A binder to this site on the DinB-like domain-containing protein from Bacillales faces a mixed chemical surface: helices and loops expose aromatic and aliphatic groups among acidic and basic side chains. Covering the nonpolar patches means also accommodating the charges beside them. All structures and binding effects described here are predicted, and none is measured.

Target sequence: MDRKDIFLEQLLACHNENNWFVSLQSALDGLTEEQASWKDTDATNSIWEIVNHLIFWNDRILKRFYGFAAQEQIKNNDDTFQNIRNLDWHATVAQIDTIMEKWQTALHNCDETKLALSQSAETEETWTSVLLNFTIHNAYHIGQVISIRKQQGSWEREHGVH

Starting antibody Fv: VH: QVQLVQSGAEVKKPGSSVKVSCKASGYTFTYYYIHWVRQAPGQGLEWMGEIDPKDGKTDYNQRFKGRVTITADESTSTAYMELSSLRSEDTAVYYCARSPRGPGIGFDIWGQGTLVTVSS VL: DIVMTQTPLSLSVTPGQPASISCRSSQSLLSREGYFQLHWYLQKPGQSPQLLIYEAVFQHSGVPDRFSGSGSGTDFTLKISRVEAEDVGVYYCMQSLQSPYTFGQGTKLEIK

Predicted complex (target, then binder):
Amino acid sequence: MDRKDIFLEQLLACHNENNWFVSLQSALDGLTEEQASWKDTDATNSIWEIVNHLIFWNDRILKRFYGFAAQEQIKNNDDTFQNIRNLDWHATVAQIDTIMEKWQTALHNCDETKLALSQSAETEETWTSVLLNFTIHNAYHIGQVISIRKQQGSWEREHGVH
Amino acid sequence: QVQLVQSGAEVKKPGSSVKVSCKASGYTFTYYYIHWVRQAPGQGLEWMGEIDPKDGKTDYNQRFKGRVTITADESTSTAYMELSSLRSEDTAVYYCARSPRGPGIGFDIWGQGTLVTVSS
Amino acid sequence: DIVMTQTPLSLSVTPGQPASISCRSSQSLLSREGYFQLHWYLQKPGQSPQLLIYEAVFQHSGVPDRFSGSGSGTDFTLKISRVEAEDVGVYYCMQSLQSPYTFGQGTKLEIK
């Protein structure tokens, strides 16, 4: 099993193939717009804000992976949680789903040797290191989504991994 | 399963109109645009227009403006394309296809096509 | 209107050999979201078109690995690493950057 197969398995576990934890698709299943917007306090993030954050980073890193045009600098990480494009909840879920499918294509089709290369001429951070960290980042936030659903009472036992 | 099923073949006289239906199933109709694309015998593909089923807003290829009307009925999950003032050069297979309302994925599902033959 | 130009218009390939189809647009297809609005379709004989590649480089679900897309700006390429008998048909590129959406002329792929 080469490295891209390992990362592809991790991406699928985060996207739509439940494994040791529920995937994002399962974590978001059945949520209403009201439930996605819910916050315990104004100081916490809603599920919707967390999904916006996942969209931002998965999309930004994907464009770097393809060598597409540079993205504007972010001034504050808190801005990555905002609904900048004013999409409704359904469109937001469709957006992250599409980005995750694009990542599967990207890994499936890349040359294995690319993973050992630096992501840019100005850093020693390899694509292997980037992929390790952002798949863990996805899993971290999926855990947050599940925790919020349990807190608000929208998580059913049959959604969990047994 | 996700599918678009079109009405059957039609034979029409010049100067008449045709209305082709496209019934969606297996997905939420208002989440996708519906497009109409035609293909004359032995020829390439030509985009005719689109409709947003959520609000009925349309966008037409200027080549067909004034002759094409695209509508959608949310209650039956069905889109329609009506082409008026038919000419012999309108003989073609007419396809419906969908695309996402969000980020573009092109036309991921197509109907089976409807042959419209215009002859005297 | 954005003009889409495909080359070649016809291609005859021995099974197992690679094939390459070019599509050039009259202007850049880069969207505000940072993806190229260029899509590839295959129309097999007697069938409706089917999506192969979207946004220049992304395989549609269920499309075999031997199909890949590349390119940027105005120049795009569809590659088939090893042509199979089931790949026979007409290949179209399409832009969805601006209305009216426009297709290339088509490239007919045949088996030798």

Numbering is sequential along each chain rather than by an antibody scheme. Each variant is compared with the parent sequence, meaning the best design so far.

Light-chain p.Phe58Asn is expected to reduce affinity sharply. In CDR-L2, the phenylalanine nestles among target Leu62, Tyr66, Lys102 and Thr105; with asparagine, the antibody cannot be placed reliably. A small polar amide probably cannot replace the ring's nonpolar surface.

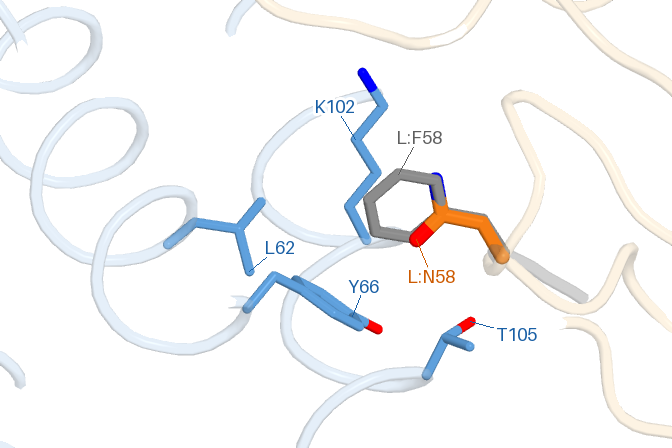
Light-chain p.Phe58Asn is overlaid on the parent's pose near Leu62, Tyr66, Lys102 and Thr105, with the old side chain gray, the new one orange and target residues blue. Here and below, any dashes link polar atoms that lie close in one sampled model; a bond that most other predictions lack is treated as absent in the text.

Light-chain p.Tyr35Phe scores far below the parent sequence. This CDR-L1 tyrosine hydrogen-bonds to target Asp59 and lies against Lys63, Phe68 and Lys102. Removing only its hydroxyl leaves no dependable binding mode, suggesting that the bond helps position the ring.

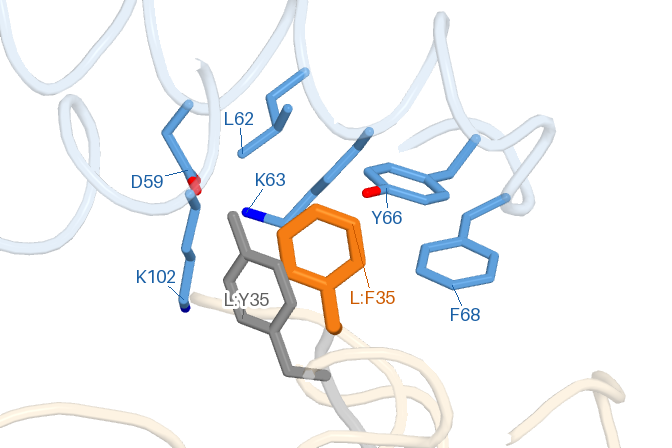
Light-chain p.Tyr35Phe is shown with target Asp59, Lys63, Phe68 and Lys102.

With heavy-chain p.Pro103Thr, predicted affinity rises greatly. The CDR-H3 proline has no consistent target contact, whereas threonine rests against target Thr98. That contact may help, as may freeing the backbone from proline's ring. This variant becomes the parent sequence.

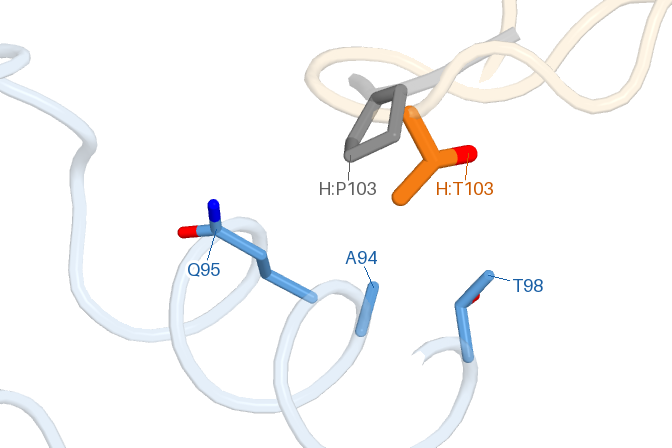
Heavy-chain p.Pro103Thr is shown with target Ala94, Gln95 and Thr98.

Heavy-chain p.Thr30Ile/p.Pro100Arg is a better predicted binder. Neither old residue engages the target steadily, nor does the new CDR-H1 isoleucine. The long CDR-H3 arginine, however, hydrogen-bonds to the backbone of target His90 and touches Ala94. Elsewhere, heavy-chain Tyr31 gains a hydrogen bond to target His90, and light-chain Glu33 a salt bridge to target Arg85. Arginine is the likelier contributor, though its effect is not isolated. Both replacements are carried forward.

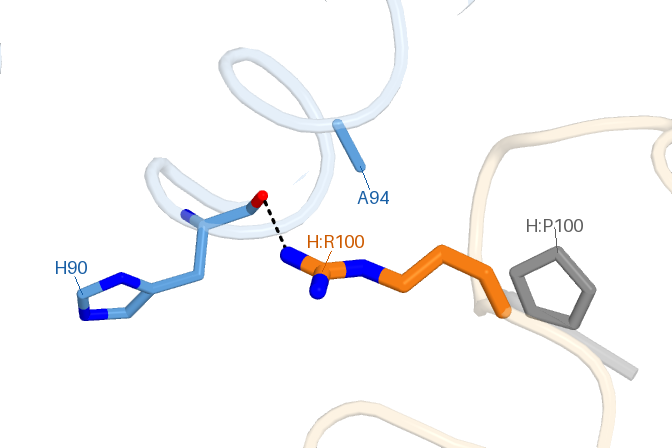
Heavy-chain p.Pro100Arg is shown with target His90 and Ala94.

With heavy-chain p.Ile30Thr/light-chain p.Gly34Tyr, predicted affinity falls. Heavy-chain position 30 still lacks a steady contact. The CDR-L1 glycine only grazes target Lys63 and Phe68, while tyrosine leans on Lys63 and Ala69. The added contact does not explain the decline; lost glycine flexibility or the reversion could be responsible.

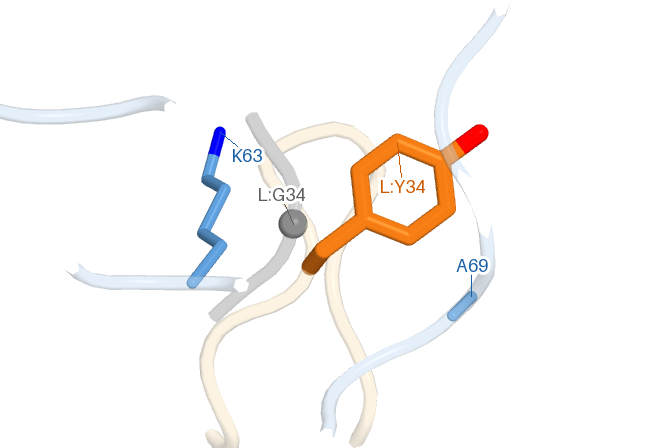
Light-chain p.Gly34Tyr is shown with target Lys63 and Ala69.

Light-chain p.Tyr54Val is a much poorer predicted binder. The framework tyrosine lies against target Lys102, which valine appears too short to reach. Heavy-chain Ile105 also loses target Thr98, and light-chain Glu33 loses target Arg85. New bonds from heavy-chain Arg100 to target Asp97 and Thr98 apparently fail to compensate.

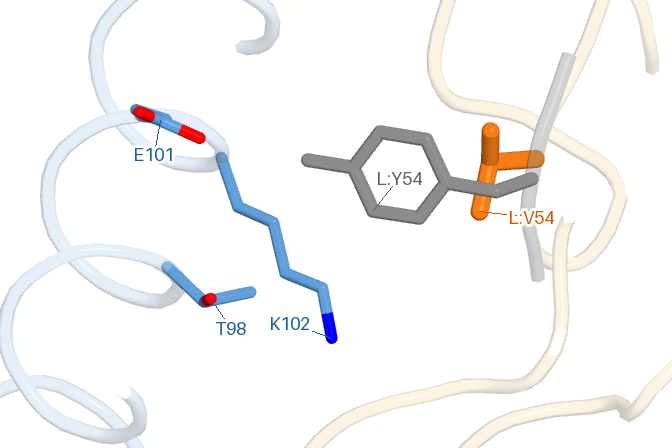
Light-chain p.Tyr54Val is shown with target Thr98, Glu101 and Lys102.

Heavy-chain p.Arg100Pro/p.Thr103Pro scores far below the parent sequence. The arginine's contacts with target His90 and Ala94 disappear. Proline at heavy-chain 103 touches target Ala94 and Thr98, as threonine does, and adds Gln95. Contact there is evidently not enough; the lost hydrogen bond and a more constrained loop may both matter.

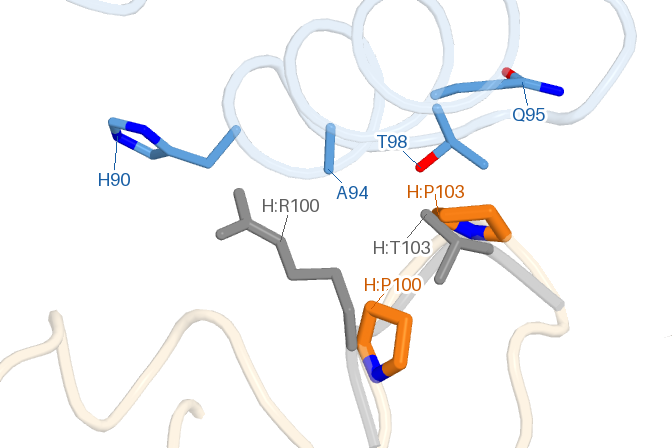
Heavy-chain p.Arg100Pro/p.Thr103Pro is shown with target His90, Ala94, Gln95 and Thr98.

Heavy-chain p.Thr103Ile/light-chain p.Tyr35Phe is expected to reduce affinity greatly. In the parent sequence, the threonine meets target Ala94 and Thr98, and the tyrosine bonds to Asp59; the variant yields no trustworthy complex. Losing the tyrosine hydroxyl is damaging alone, so isoleucine's effect remains unknown.

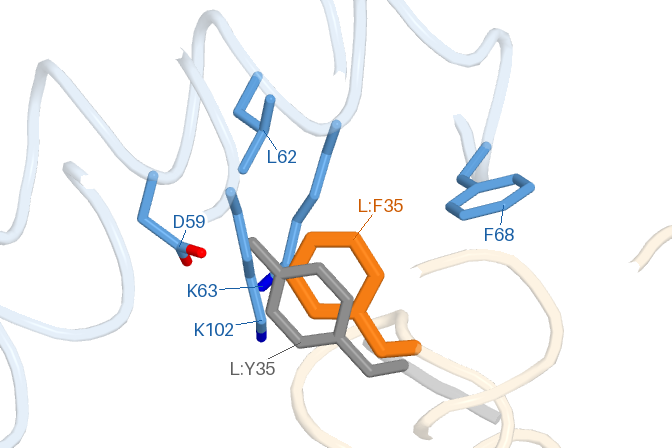
Light-chain p.Tyr35Phe is shown with target Asp59, Leu62, Lys63, Phe68 and Lys102.

With light-chain p.Phe58Leu, predicted affinity falls steeply. The ring's fit among target Leu62, Tyr66, Lys102 and Thr105 gives way to an uncertain placement of the antibody. Since both leucine and asparagine fare badly, this patch seems to need aromatic size or flatness beyond simple hydrophobicity.

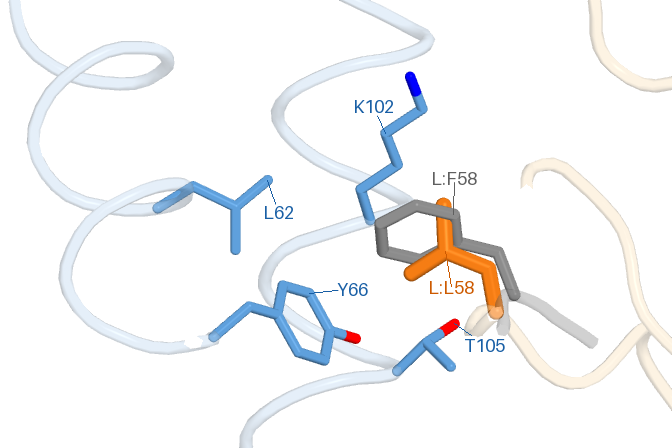
Light-chain p.Phe58Leu is shown with target Leu62, Tyr66, Lys102 and Thr105.

Light-chain p.Glu33Asp/p.Gly34Trp is a poorer predicted binder. Aspartate keeps glutamate's backbone hydrogen bond to target Lys63 and salt bridge to Arg85. Tryptophan replaces glycine's glancing contacts with packing against target Lys63 and Gln71, while light-chain Gln59 loses a hydrogen bond to target Asn109. Bulk in place of this glycine again accompanies a decline, but is not tested alone.

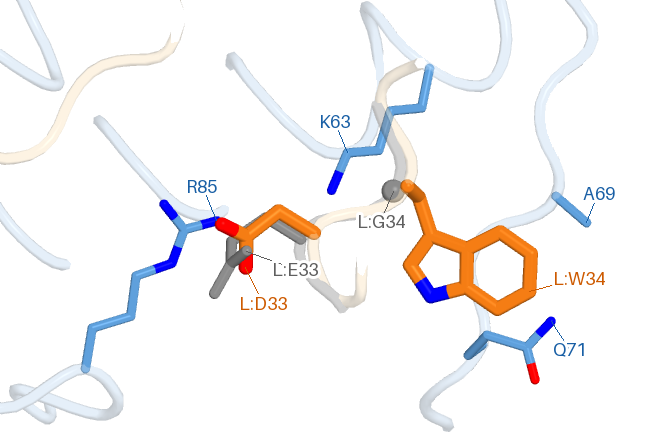
Light-chain p.Glu33Asp/p.Gly34Trp is shown with target Lys63, Ala69, Gln71 and Arg85.

Heavy-chain p.Tyr31Asp/light-chain p.His60Phe is expected to enhance affinity. In CDR-H1, aspartate touches and hydrogen-bonds to target His90, just as tyrosine does. Neither residue at light-chain 60, in CDR-L2, has a lasting target contact. The contacts leave the gain unexplained, and both replacements join the parent sequence.

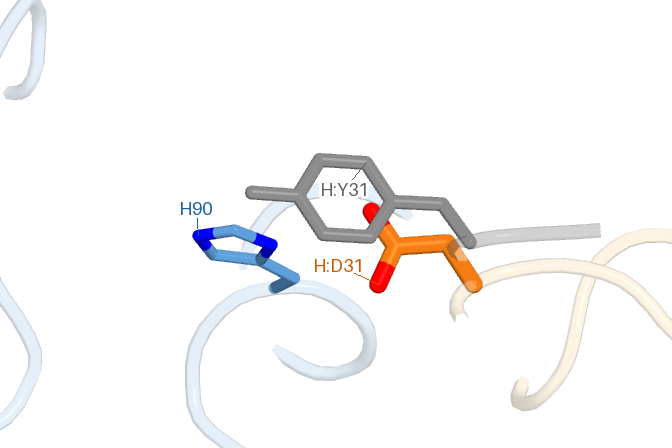
Heavy-chain p.Tyr31Asp is shown with target His90.

Light-chain p.Tyr54His/p.Phe58Asp scores far below the parent sequence. Both original rings contact target Lys102, and without them no reliable arrangement emerges. Although aspartate could in principle pair with lysine, the result fits a preference for large aromatic side chains here.

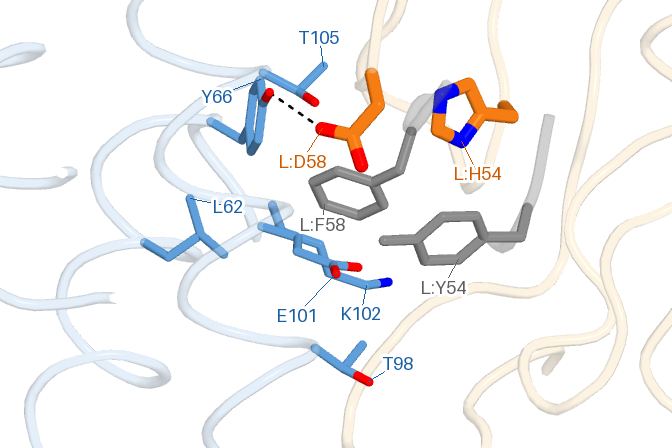
Light-chain p.Tyr54His/p.Phe58Asp is shown with target Tyr66, Glu101, Lys102 and Thr105.

With heavy-chain p.Asp31Tyr/light-chain p.Tyr35Phe, predicted affinity falls. The restored tyrosine keeps the contacts with target His90. Phenylalanine sits among target Leu62, Lys63, Tyr66, Phe68 and Lys102 but cannot hydrogen-bond to Asp59. Heavy-chain Gly102 loses its backbone bond to target Arg85, while heavy-chain Arg101 gains contact with target Ala91. The missing hydroxyl is a plausible cause, though the reversion may contribute.

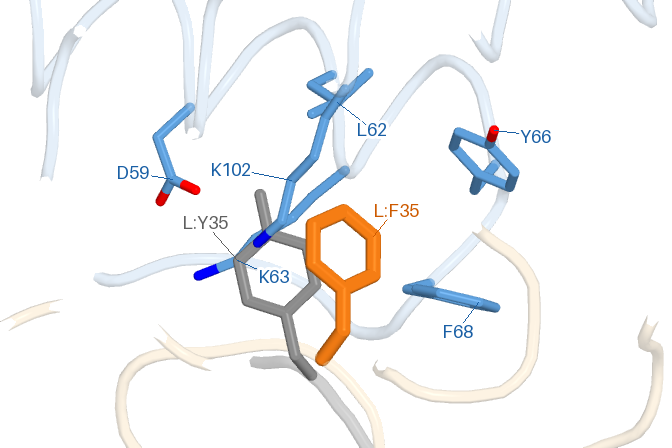
Light-chain p.Tyr35Phe is shown with target Asp59, Leu62, Lys63, Tyr66, Phe68 and Lys102.

Light-chain p.Tyr35Asn/p.Gln59Ala is expected to reduce affinity. Asparagine loses the bond to target Asp59 and only brushes Lys63 and Lys102, suggesting that polarity cannot replace tyrosine's reach. Alanine gives up glutamine's bond to target Asn109, which may also matter. Elsewhere, heavy-chain Arg100 loses its bond to target His90, and light-chain packing against target Thr105 and His108 is lost.

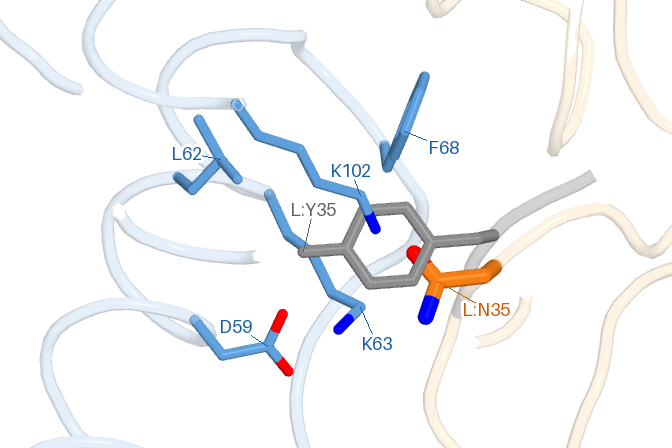
Light-chain p.Tyr35Asn is shown with target Asp59, Lys63, Phe68 and Lys102.

Heavy-chain p.Lys54Ile/light-chain p.Glu55Asp scores below the parent sequence. Uncharged isoleucine removes the CDR-H2 salt bridge to target Asp88, whereas aspartate preserves the CDR-L2 bridge to target Lys102. Heavy-chain Arg100 trades target His90 for Asp97, and other heavy-chain contacts with target His90 and Arg85 are lost. The missing positive charge is the likelier cause, but the replacements are not separated.

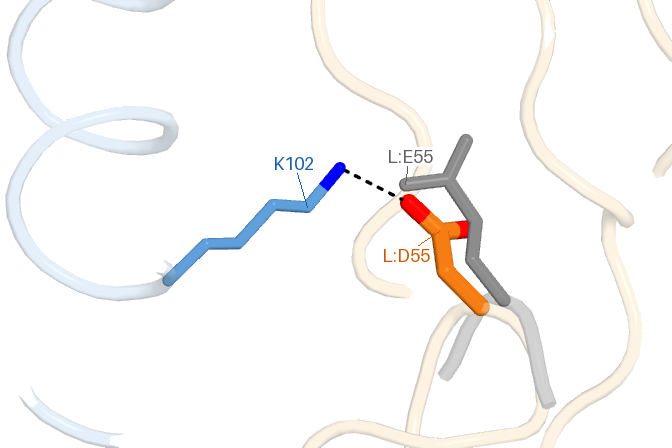
Light-chain p.Glu55Asp is shown with target Lys102.

The best design overall carries heavy-chain p.Thr30Ile/p.Tyr31Asp/p.Pro100Arg/p.Pro103Thr and light-chain p.His60Phe. It is a far better predicted binder than the starting antibody, and its interface is modelled with confidence.

Final sequence: VH: QVQLVQSGAEVKKPGSSVKVSCKASGYTFIDYYIHWVRQAPGQGLEWMGEIDPKDGKTDYNQRFKGRVTITADESTSTAYMELSSLRSEDTAVYYCARSRRGTGIGFDIWGQGTLVTVSS VL: DIVMTQTPLSLSVTPGQPASISCRSSQSLLSREGYFQLHWYLQKPGQSPQLLIYEAVFQFSGVPDRFSGSGSGTDFTLKISRVEAEDVGVYYCMQSLQSPYTFGQGTKLEIK

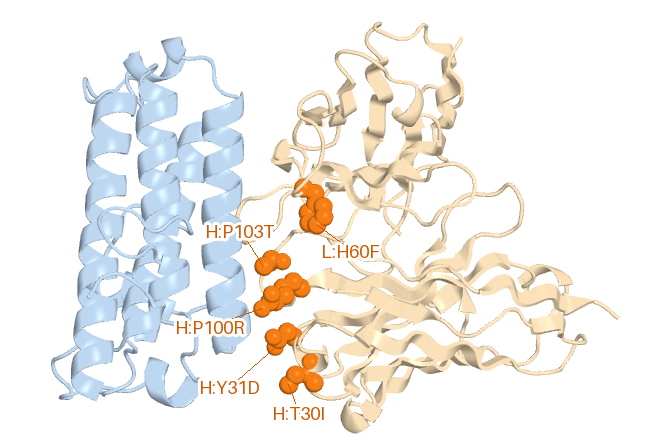
The whole final complex is shown with the target pale blue, the binder pale orange and side chains that differ from the start as orange spheres.

The predictions favor an aromatic light-chain core around target Lys102: Tyr35, with its hydroxyl reaching target Asp59, together with Tyr54 and Phe58. Around this core, the favored design pairs light-chain Glu55 with target Lys102, light-chain Glu33 with target Arg85, and heavy-chain Lys54 and Arg101 with target Asp88.

On the heavy chain, the predictions favor threonine at 103 against target Ala94 and Thr98 and, less certainly, a long hydrogen-bond donor such as arginine at 100 reaching target His90. Heavy-chain Asp31 and light-chain Phe60 are supported only as a pair. The predictions disfavor restoring the CDR-H3 prolines, shrinking the core rings or removing the light-chain Tyr35 hydroxyl. Combined replacements also caution against bulk at light-chain 34 and loss of the positive charge at heavy-chain 54.